Target sequence: MDPKLLSEGLEKIVGKNSTTDSTYGLRVSSEDSWVLVRESGTEPVLRVTAESKRPSVAGRIVKDTLALISRVLKGRT

Starting nanobody sequence: QVQLVESGGGLVQPGGSLRLSCAASGSIFNYLFRGWYRQAPGKQRELVAHIIFDGSTDYADSVKGRFTISRDNAKNTVYLQMNSLKPEDTAVYYCNEGGLRGEPDSADVSIELDSWGQGTQVTVSS

The two are predicted to dock like this:
């Protein structure tokens, strides 16, 4: 998986003034929302978790992140 | 564990058609993506077509206009319709799935990577 493509996409999903931390997976955060994409160390599983102060935004972030991950995993541009 | 069963491969003349099927069974009925890959002898495995959970599709340039991926969610099956087949399409075709545990709009989901079928041979030859 190309981490640069993933981080760029997540920054667009989370929005302006977001910050990115790649220490333990890929976390992108704004003032109100964040998303974390993390690989399991022992299983071929990705975890996607999001949180937001605004109602229903966390679910939208996860849904958009799943679409992004599908494109990145396929190795397309 | 998701089990993927491919069928529909075979021998066909150039210009002919085949329809591949990939039926999924097991504990996961939601999927992030399903796709078809192929591998010819001596070559790397390449993406042919994929469909994601929202119905969006994408194709390799070499098959655009000739191949169509589709799904039947009631049967948990994905199809690859292959028309205008060429000798260059000769390969073992593999079905692939990224499984999804959870609903796509849930705040926390898990994706099971790299579920593969055993492959089905497609041979295009005179």
């Amino acid at each position: 998986m190309d981490p640069k493509l993933l981080s760029e996409g997540l920054e667009k999903i989370v929005g302006k003034n977001s910050t990115t931390d790649s220490t333990y997976g890929l976390r992108v955060s704004s003032e109100d929302s964040w998303v974390l994409v993390r690989e399991s160390g022992t299983e071929p599983v990705l975890r996607v978790t999001a949180e937001s102060k605004r109602p229903s935004v966390a679910g939208r972030i996860v849904k958009d992140t799943l679409a992004l991950i599908s494109r990145v995993l396929k190795g397309r541009t | 564990q998701v089990q993927l069963v491919e069928s529909g491969g075979g021998l066909v003349q150039p210009g002919g058609s085949l329809r591949l099927s990939c039926a999924a069974s097991g504990s996961i009925f939601n999927y992030l993506f399903r796709g078809w890959y192929r591998q010819a002898p001596g070559k790397q495995r390449e993406l042919v077509a994929h469909i994601i959970f929202d119905g969006s599709t994408d194709y390799a340039d070499s098959v655009k206009g000739r191949f169509t991926i589709s799904r039947d969610n009631a049967k948990n099956t994905v199809y690859l319709q292959m028309n205008s087949l060429k000798p260059e399409d000769t390969a073992v075709y593999y079905c692939n799935e990224g499984g999804l545990r959870g609903e796509p709009d849930s705040a926390d989901v898990s994706i099971e990577l790299d579920s593969w079928g055993q492959g089905t041979q497609v041979t295009v030859s005179s």

The target is an alpha-D-phosphohexomutase C-terminal domain-containing protein from a Candidatus Bathyarchaeota archaeon, possibly a single domain of it. Its site comprises a helix face running from Ala58 to Leu73, a neighbouring strand from Leu46 to Ala50, and flanking loops. The nanobody, numbered sequentially along its chain, lays CDR3 along the strand, while side chains from all three CDRs meet the helix. Every structure and binding outcome described here is predicted by computation, and none has been measured. The starting design serves as the first lead.

## Round 1: I52K

I52K is predicted to be strongly deleterious. In the lead, CDR2 residue Ile52 rests against Ala67 and Ser70 of the target helix, whereas the lysine variant cannot be placed with confidence. A long, charged side chain probably suits this close fit against small residues poorly.

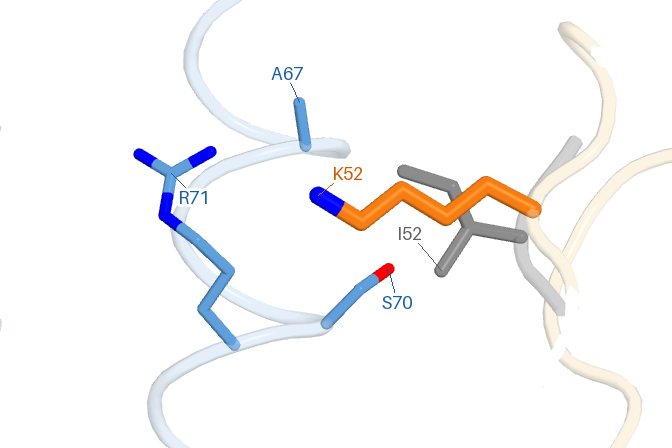
I52K, overlaid on the lead's pose near target Ala67, Ser70 and Arg71, with the old side chain gray, the new one orange and the target blue. The close-ups each come from a single predicted structure, whose polar contacts are dashed; a bond that most other predictions lack is treated as absent in the text.

## Round 2: D108G

With D108G, the nanobody is a much poorer predicted binder. Asp108 in CDR3 forms a salt bridge with target Arg47 and both hydrogen-bonds to and packs against Thr49. Glycine offers no side chain for these contacts and loosens the backbone, either of which could explain why no reliable pose emerges.

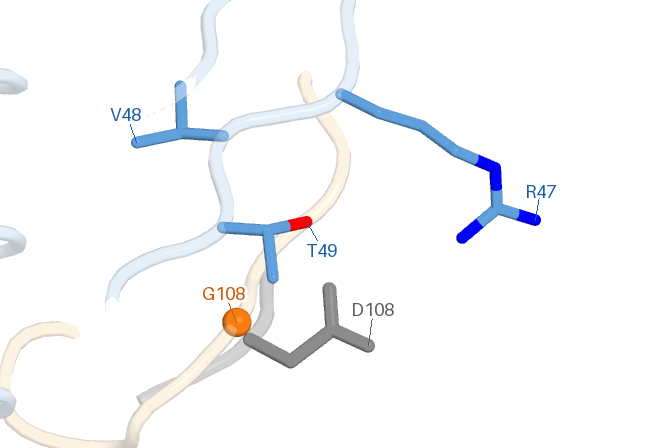
D108G beside target Arg47, Val48 and Thr49.

## Round 3: F33W/D108T

F33W/D108T is less likely to bind, by the model. Phe33 in CDR1 normally covers target Ser70, Leu73 and Lys74, but the variant's placement is uncertain. Tryptophan may crowd the helix end, and threonine cannot replace Asp108's charge opposite target Arg47. Their contributions cannot be separated.

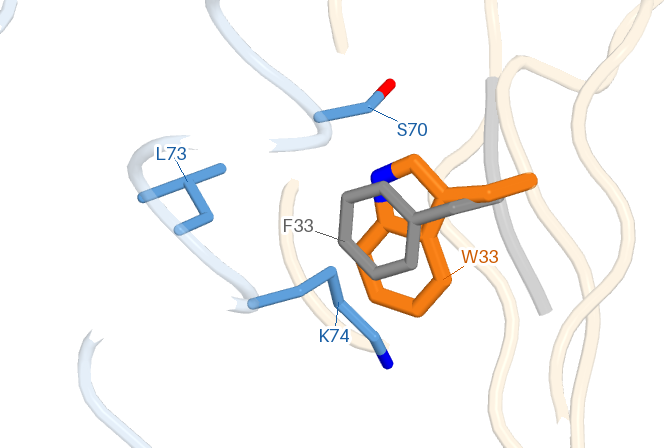
F33W near target Ser70, Leu73 and Lys74.

## Round 4: L32H/L100Q

The pair L32H/L100Q is predicted to be highly deleterious. Leu32 in CDR1 and Leu100 in CDR3 both lean on target Leu66, and with both replaced the model finds no convincing complex. Polar groups plausibly make poor cover for this hydrophobic residue, although either swap could dominate.

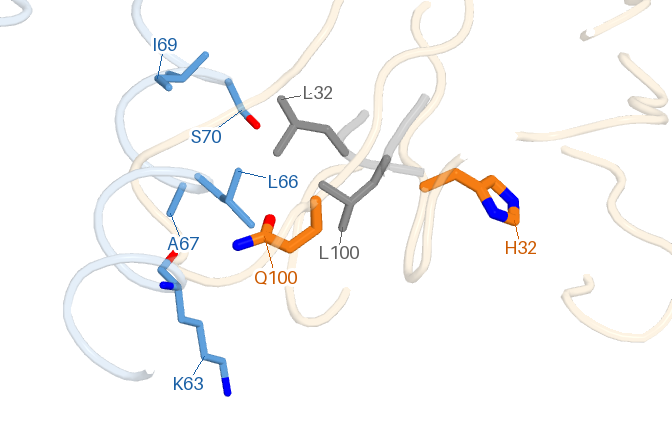
L32H/L100Q, overlaid on the lead's pose near target Lys63, Leu66 and Ser70.

## Round 5: S106W

S106W gives a poorer predicted binder. Ser106 in CDR3 only grazes target Gly59 and Val62, and tryptophan leaves the binding mode unresolved. The light contact may conceal a space too narrow for an indole ring.

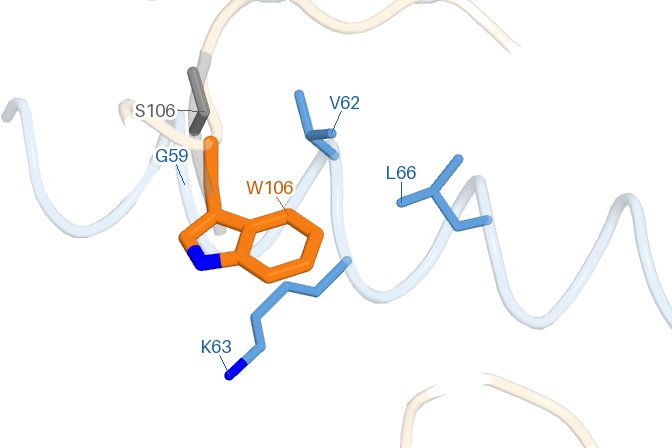
S106W near target Gly59, Val62, Lys63 and Leu66.

## Round 6: Y59V/I111L

By the model, Y59V/I111L is far less likely to bind. Tyr59 in CDR2 makes a backbone hydrogen bond to target Arg76. Ile111 in CDR3 pairs its backbone with target Leu46 and packs against Leu46, Leu66 and Ile69, bridging strand and helix. The variant has no dependable pose. Both new residues are hydrophobic, so shape may matter, but this round isolates neither.

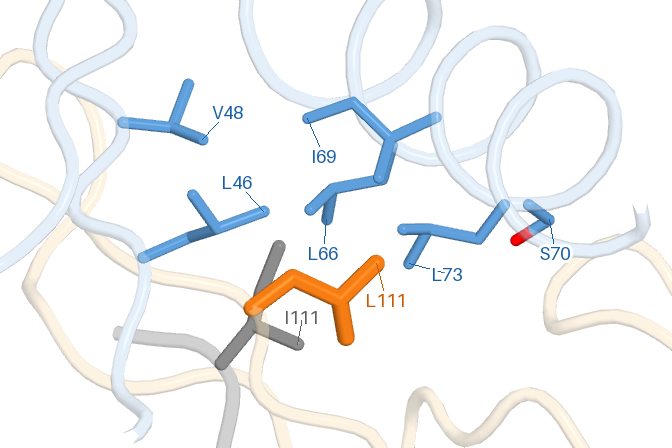
I111L, overlaid on the lead's pose among target Leu46, Leu66 and Ile69.

## Round 7: D108Y/I111D

D108Y/I111D is a far poorer predicted binder. Tyrosine removes the charge that pairs with target Arg47, while aspartate brings a charge to the hydrophobic patch of Leu46, Leu66 and Ile69. Either mismatch could account for the lack of a credible complex.

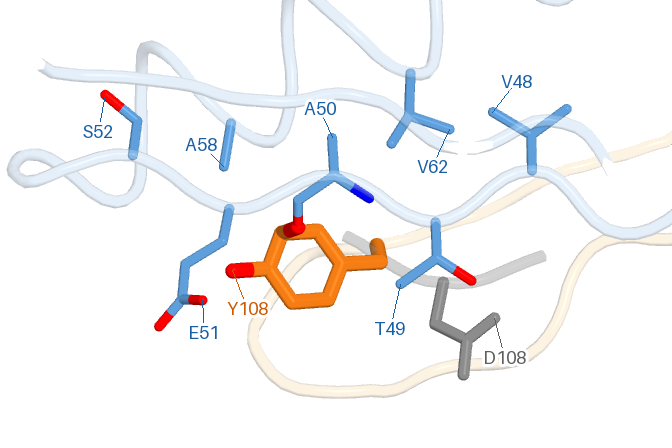
D108Y near target Thr49, Ala50, Glu51 and Val62.

## Round 8: G98R

G98R is predicted to be beneficial. Gly98 in CDR3 has no consistent target contact, whereas arginine reaches Leu73 at the end of the target helix. The contact is one of packing, so the gain may come from arginine's long aliphatic stem more than its charge. This variant becomes the current lead.

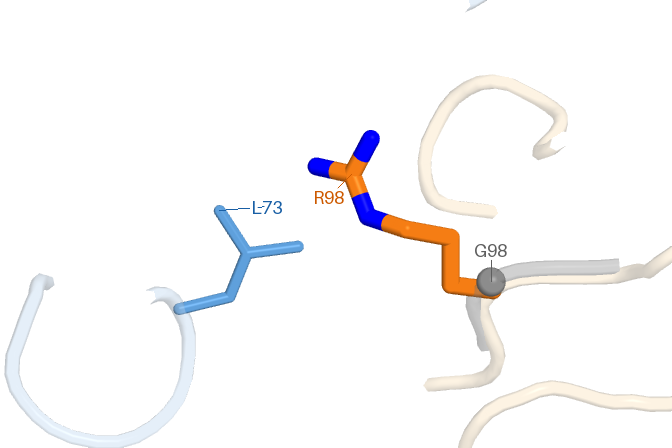
G98R beside target Leu73.

## Round 9: L32H/I111W

Combining L32H/I111W makes binding much less likely, by the model. In the current lead, Leu32 touches target Leu66 and Ser70, and Ile111 still bridges strand and helix. No trustworthy pose remains after the swaps. Histidine adds polarity and tryptophan adds bulk around target Leu66, and either may be responsible.

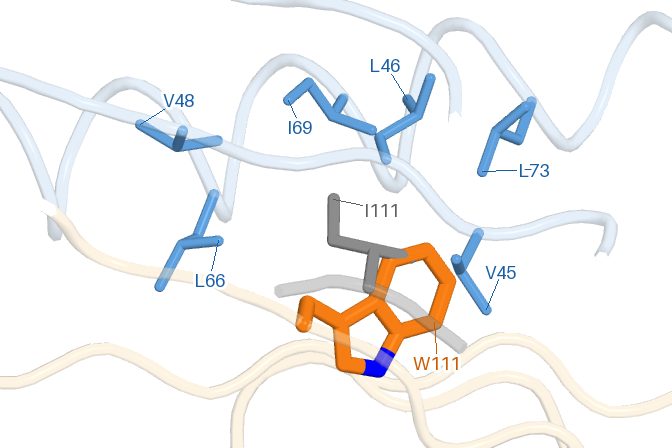
I111W among target Leu46, Val48, Leu66 and Ile69.

## Round 10: P104N

The swap P104N is predicted to be strongly deleterious. Pro104 in CDR3 shares a backbone hydrogen bond with target Lys63, and the variant cannot be confidently positioned. Asparagine could make the same bond, so the contact alone does not explain the result. Proline's ring may hold the loop in a suitable shape.

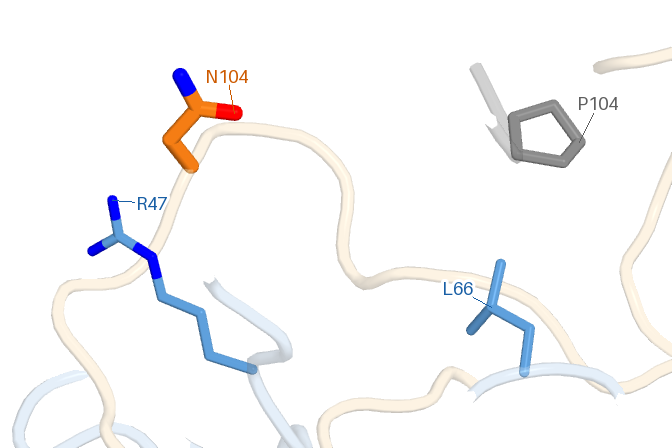
P104N, overlaid on the lead's pose with target Arg47 and Leu66.

## Round 11: I28N/A107P

I28N/A107P yields a better predicted binder. CDR1 position 28 makes no lasting target contact with either residue, and CDR3 position 107 keeps its backbone hydrogen bond to target Ala50, so these contacts do not explain the gain. Proline may stiffen the loop where it joins the strand, or asparagine may better suit a position outside the interface. Neither can be credited alone, and both join G98R in the current lead.

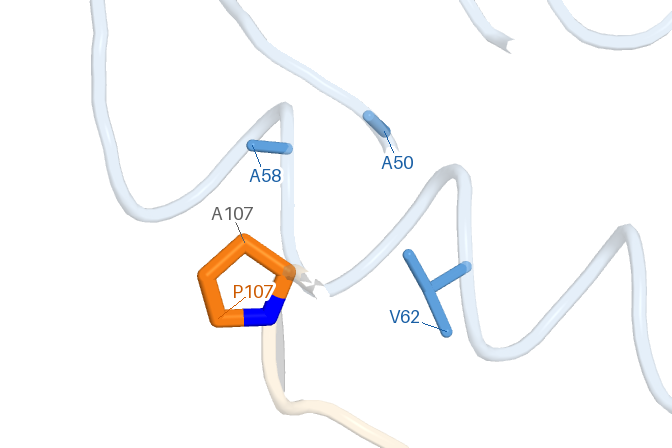
A107P near target Ala50, Ala58 and Val62.

## Round 12: I111W

On its own, I111W is far less likely to bind, by the model. Ile111's fit against target Leu46, Leu66 and Ile69 gives way to an uncertain pose. Tryptophan is therefore damaging even without L32H, probably because it is too large to sit between strand and helix while the backbones stay paired.

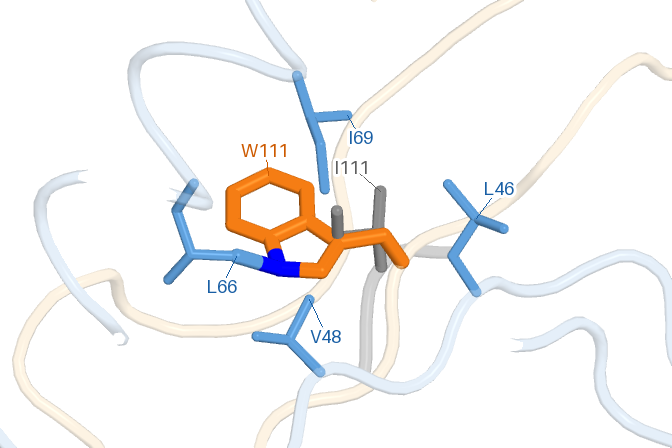
I111W beside target Leu46, Val48, Leu66 and Ile69.

## Round 13: R101Y/E112G

R101Y/E112G, both in CDR3, is predicted to be roughly neutral. Arg101's salt bridge to target Glu43 disappears, and tyrosine finds no regular partner. Position 112 merely brushes target Val45 before and after. Elsewhere, framework Tyr37 gains contact with target Thr77, while Arg98 leaves Leu73. The salt bridge seems dispensable, though gains and losses may cancel. The current lead is retained.

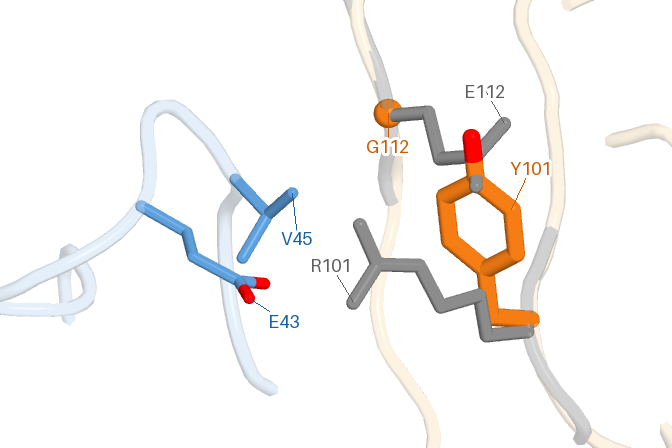
R101Y/E112G with target Glu43 and Val45.

## Round 14: F53W

For F53W, the prediction is a poorer binder. Phe53 in CDR2 lies across target Lys63, Leu66 and Ala67, but tryptophan keeps only Lys63, and the nanobody's Phe33 also loses target Ser70. The larger ring covers fewer residues, suggesting that it seats badly on the helix.

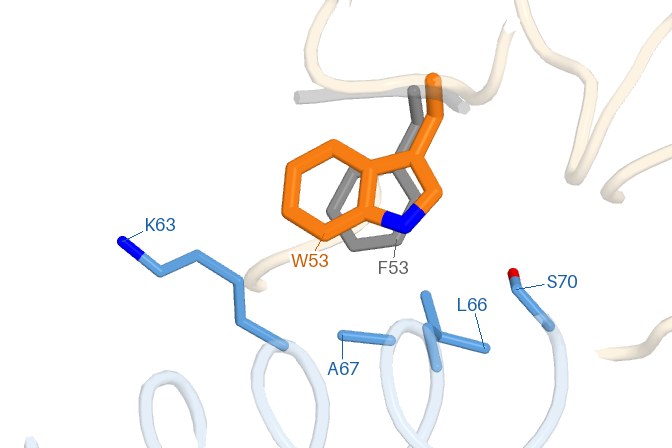
F53W against target Lys63, Leu66, Ala67 and Ser70.

## Round 15: I111L

I111L alone is predicted to be deleterious. Leucine preserves the backbone bond to target Leu46 and the packing against Leu46 and Leu66, but misses Ile69. The nanobody's Phe33 and Ser110 also lose target Ser70 and Val45, respectively. Since leucine and isoleucine are isomers, the position of the branch appears to matter.

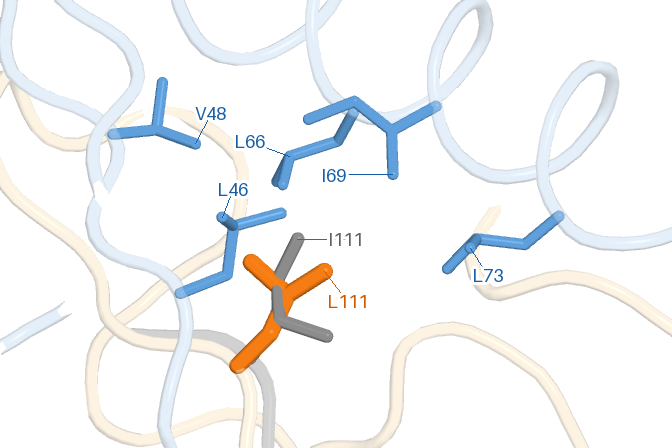
I111L among target Leu46, Leu66, Ile69 and Leu73.

## Round 16: R98S/P104A

The model makes R98S/P104A less likely to bind. Serine trades Arg98's packing on target Leu73 for a hydrogen bond to Lys74, and Ala104 retains the backbone bond to Lys63. The nanobody's Phe33 shifts from target Ser70 and Leu73 to Lys74, which also gains a salt bridge from its Asp114. These contacts apparently fail to offset lost helix packing, a looser loop, or both.

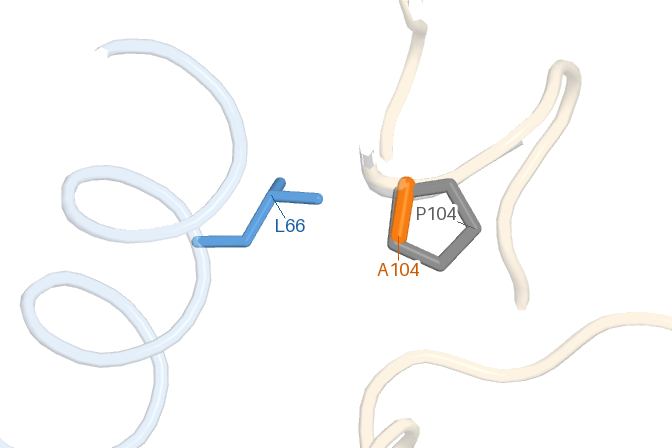
P104A near target Leu66.

## Round 17: I111P

I111P produces a much poorer predicted binder, with no well-defined pose. Proline lacks the amide hydrogen used in strand pairing, which may break the backbone bond to target Leu46. Its compact ring is also unlikely to reach Leu66 and Ile69 as isoleucine does.

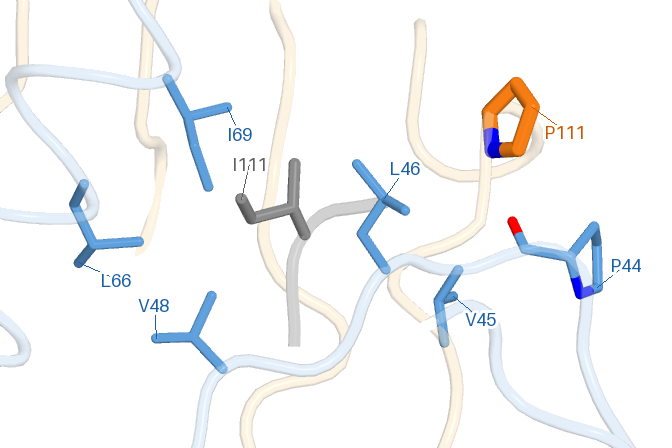
I111P, overlaid on the lead's pose near target Leu46, Leu66 and Ile69.

## The final design and the target's preferences

The best design overall is the lead from round 11, carrying I28N/G98R/A107P. It is a far better predicted binder than the start, although its interface is modelled with only moderate confidence.

Final sequence: QVQLVESGGGLVQPGGSLRLSCAASGSNFNYLFRGWYRQAPGKQRELVAHIIFDGSTDYADSVKGRFTISRDNAKNTVYLQMNSLKPEDTAVYYCNERGLRGEPDSPDVSIELDSWGQGTQVTVSS

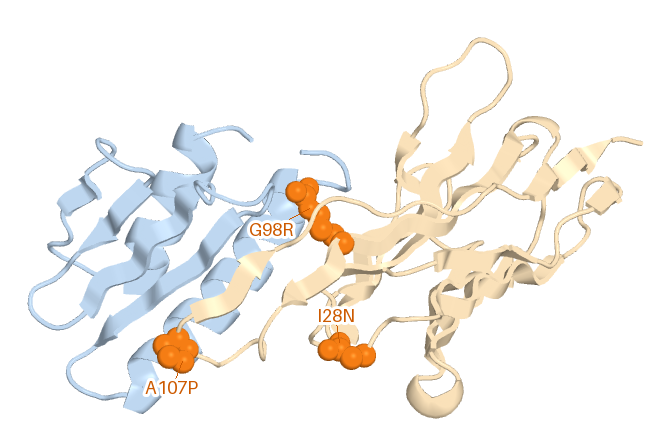
The final complex, with the target pale blue, the nanobody pale orange and the side chains that differ from the start as orange spheres.

The predictions favor a CDR3 that pairs with the target strand, using the backbones of Pro107, Val109 and Ile111 against target Ala50, Val48 and Leu46. Val109 and Ile111 also pack between strand and helix, and isoleucine is preferred at 111 over leucine, tryptophan and proline. Position 108 appears to need an acidic side chain facing target Arg47 and Thr49. Proline is favored at 104, probably for loop shape.

On the helix, the model favors hydrophobic cover around target Leu66 from Leu32, Phe53 and Leu100, with Phe33 and the long side chain of Arg98 reaching target Leu73. Of these, only positions 53 and 98 are tested singly. The predictions argue against lysine at 52, tryptophan at 53 or 106 and, less directly, polar residues around target Leu66. Overall, they favor closely fitted packing and intact strand pairing over added bulk or extra polar contacts at the rim.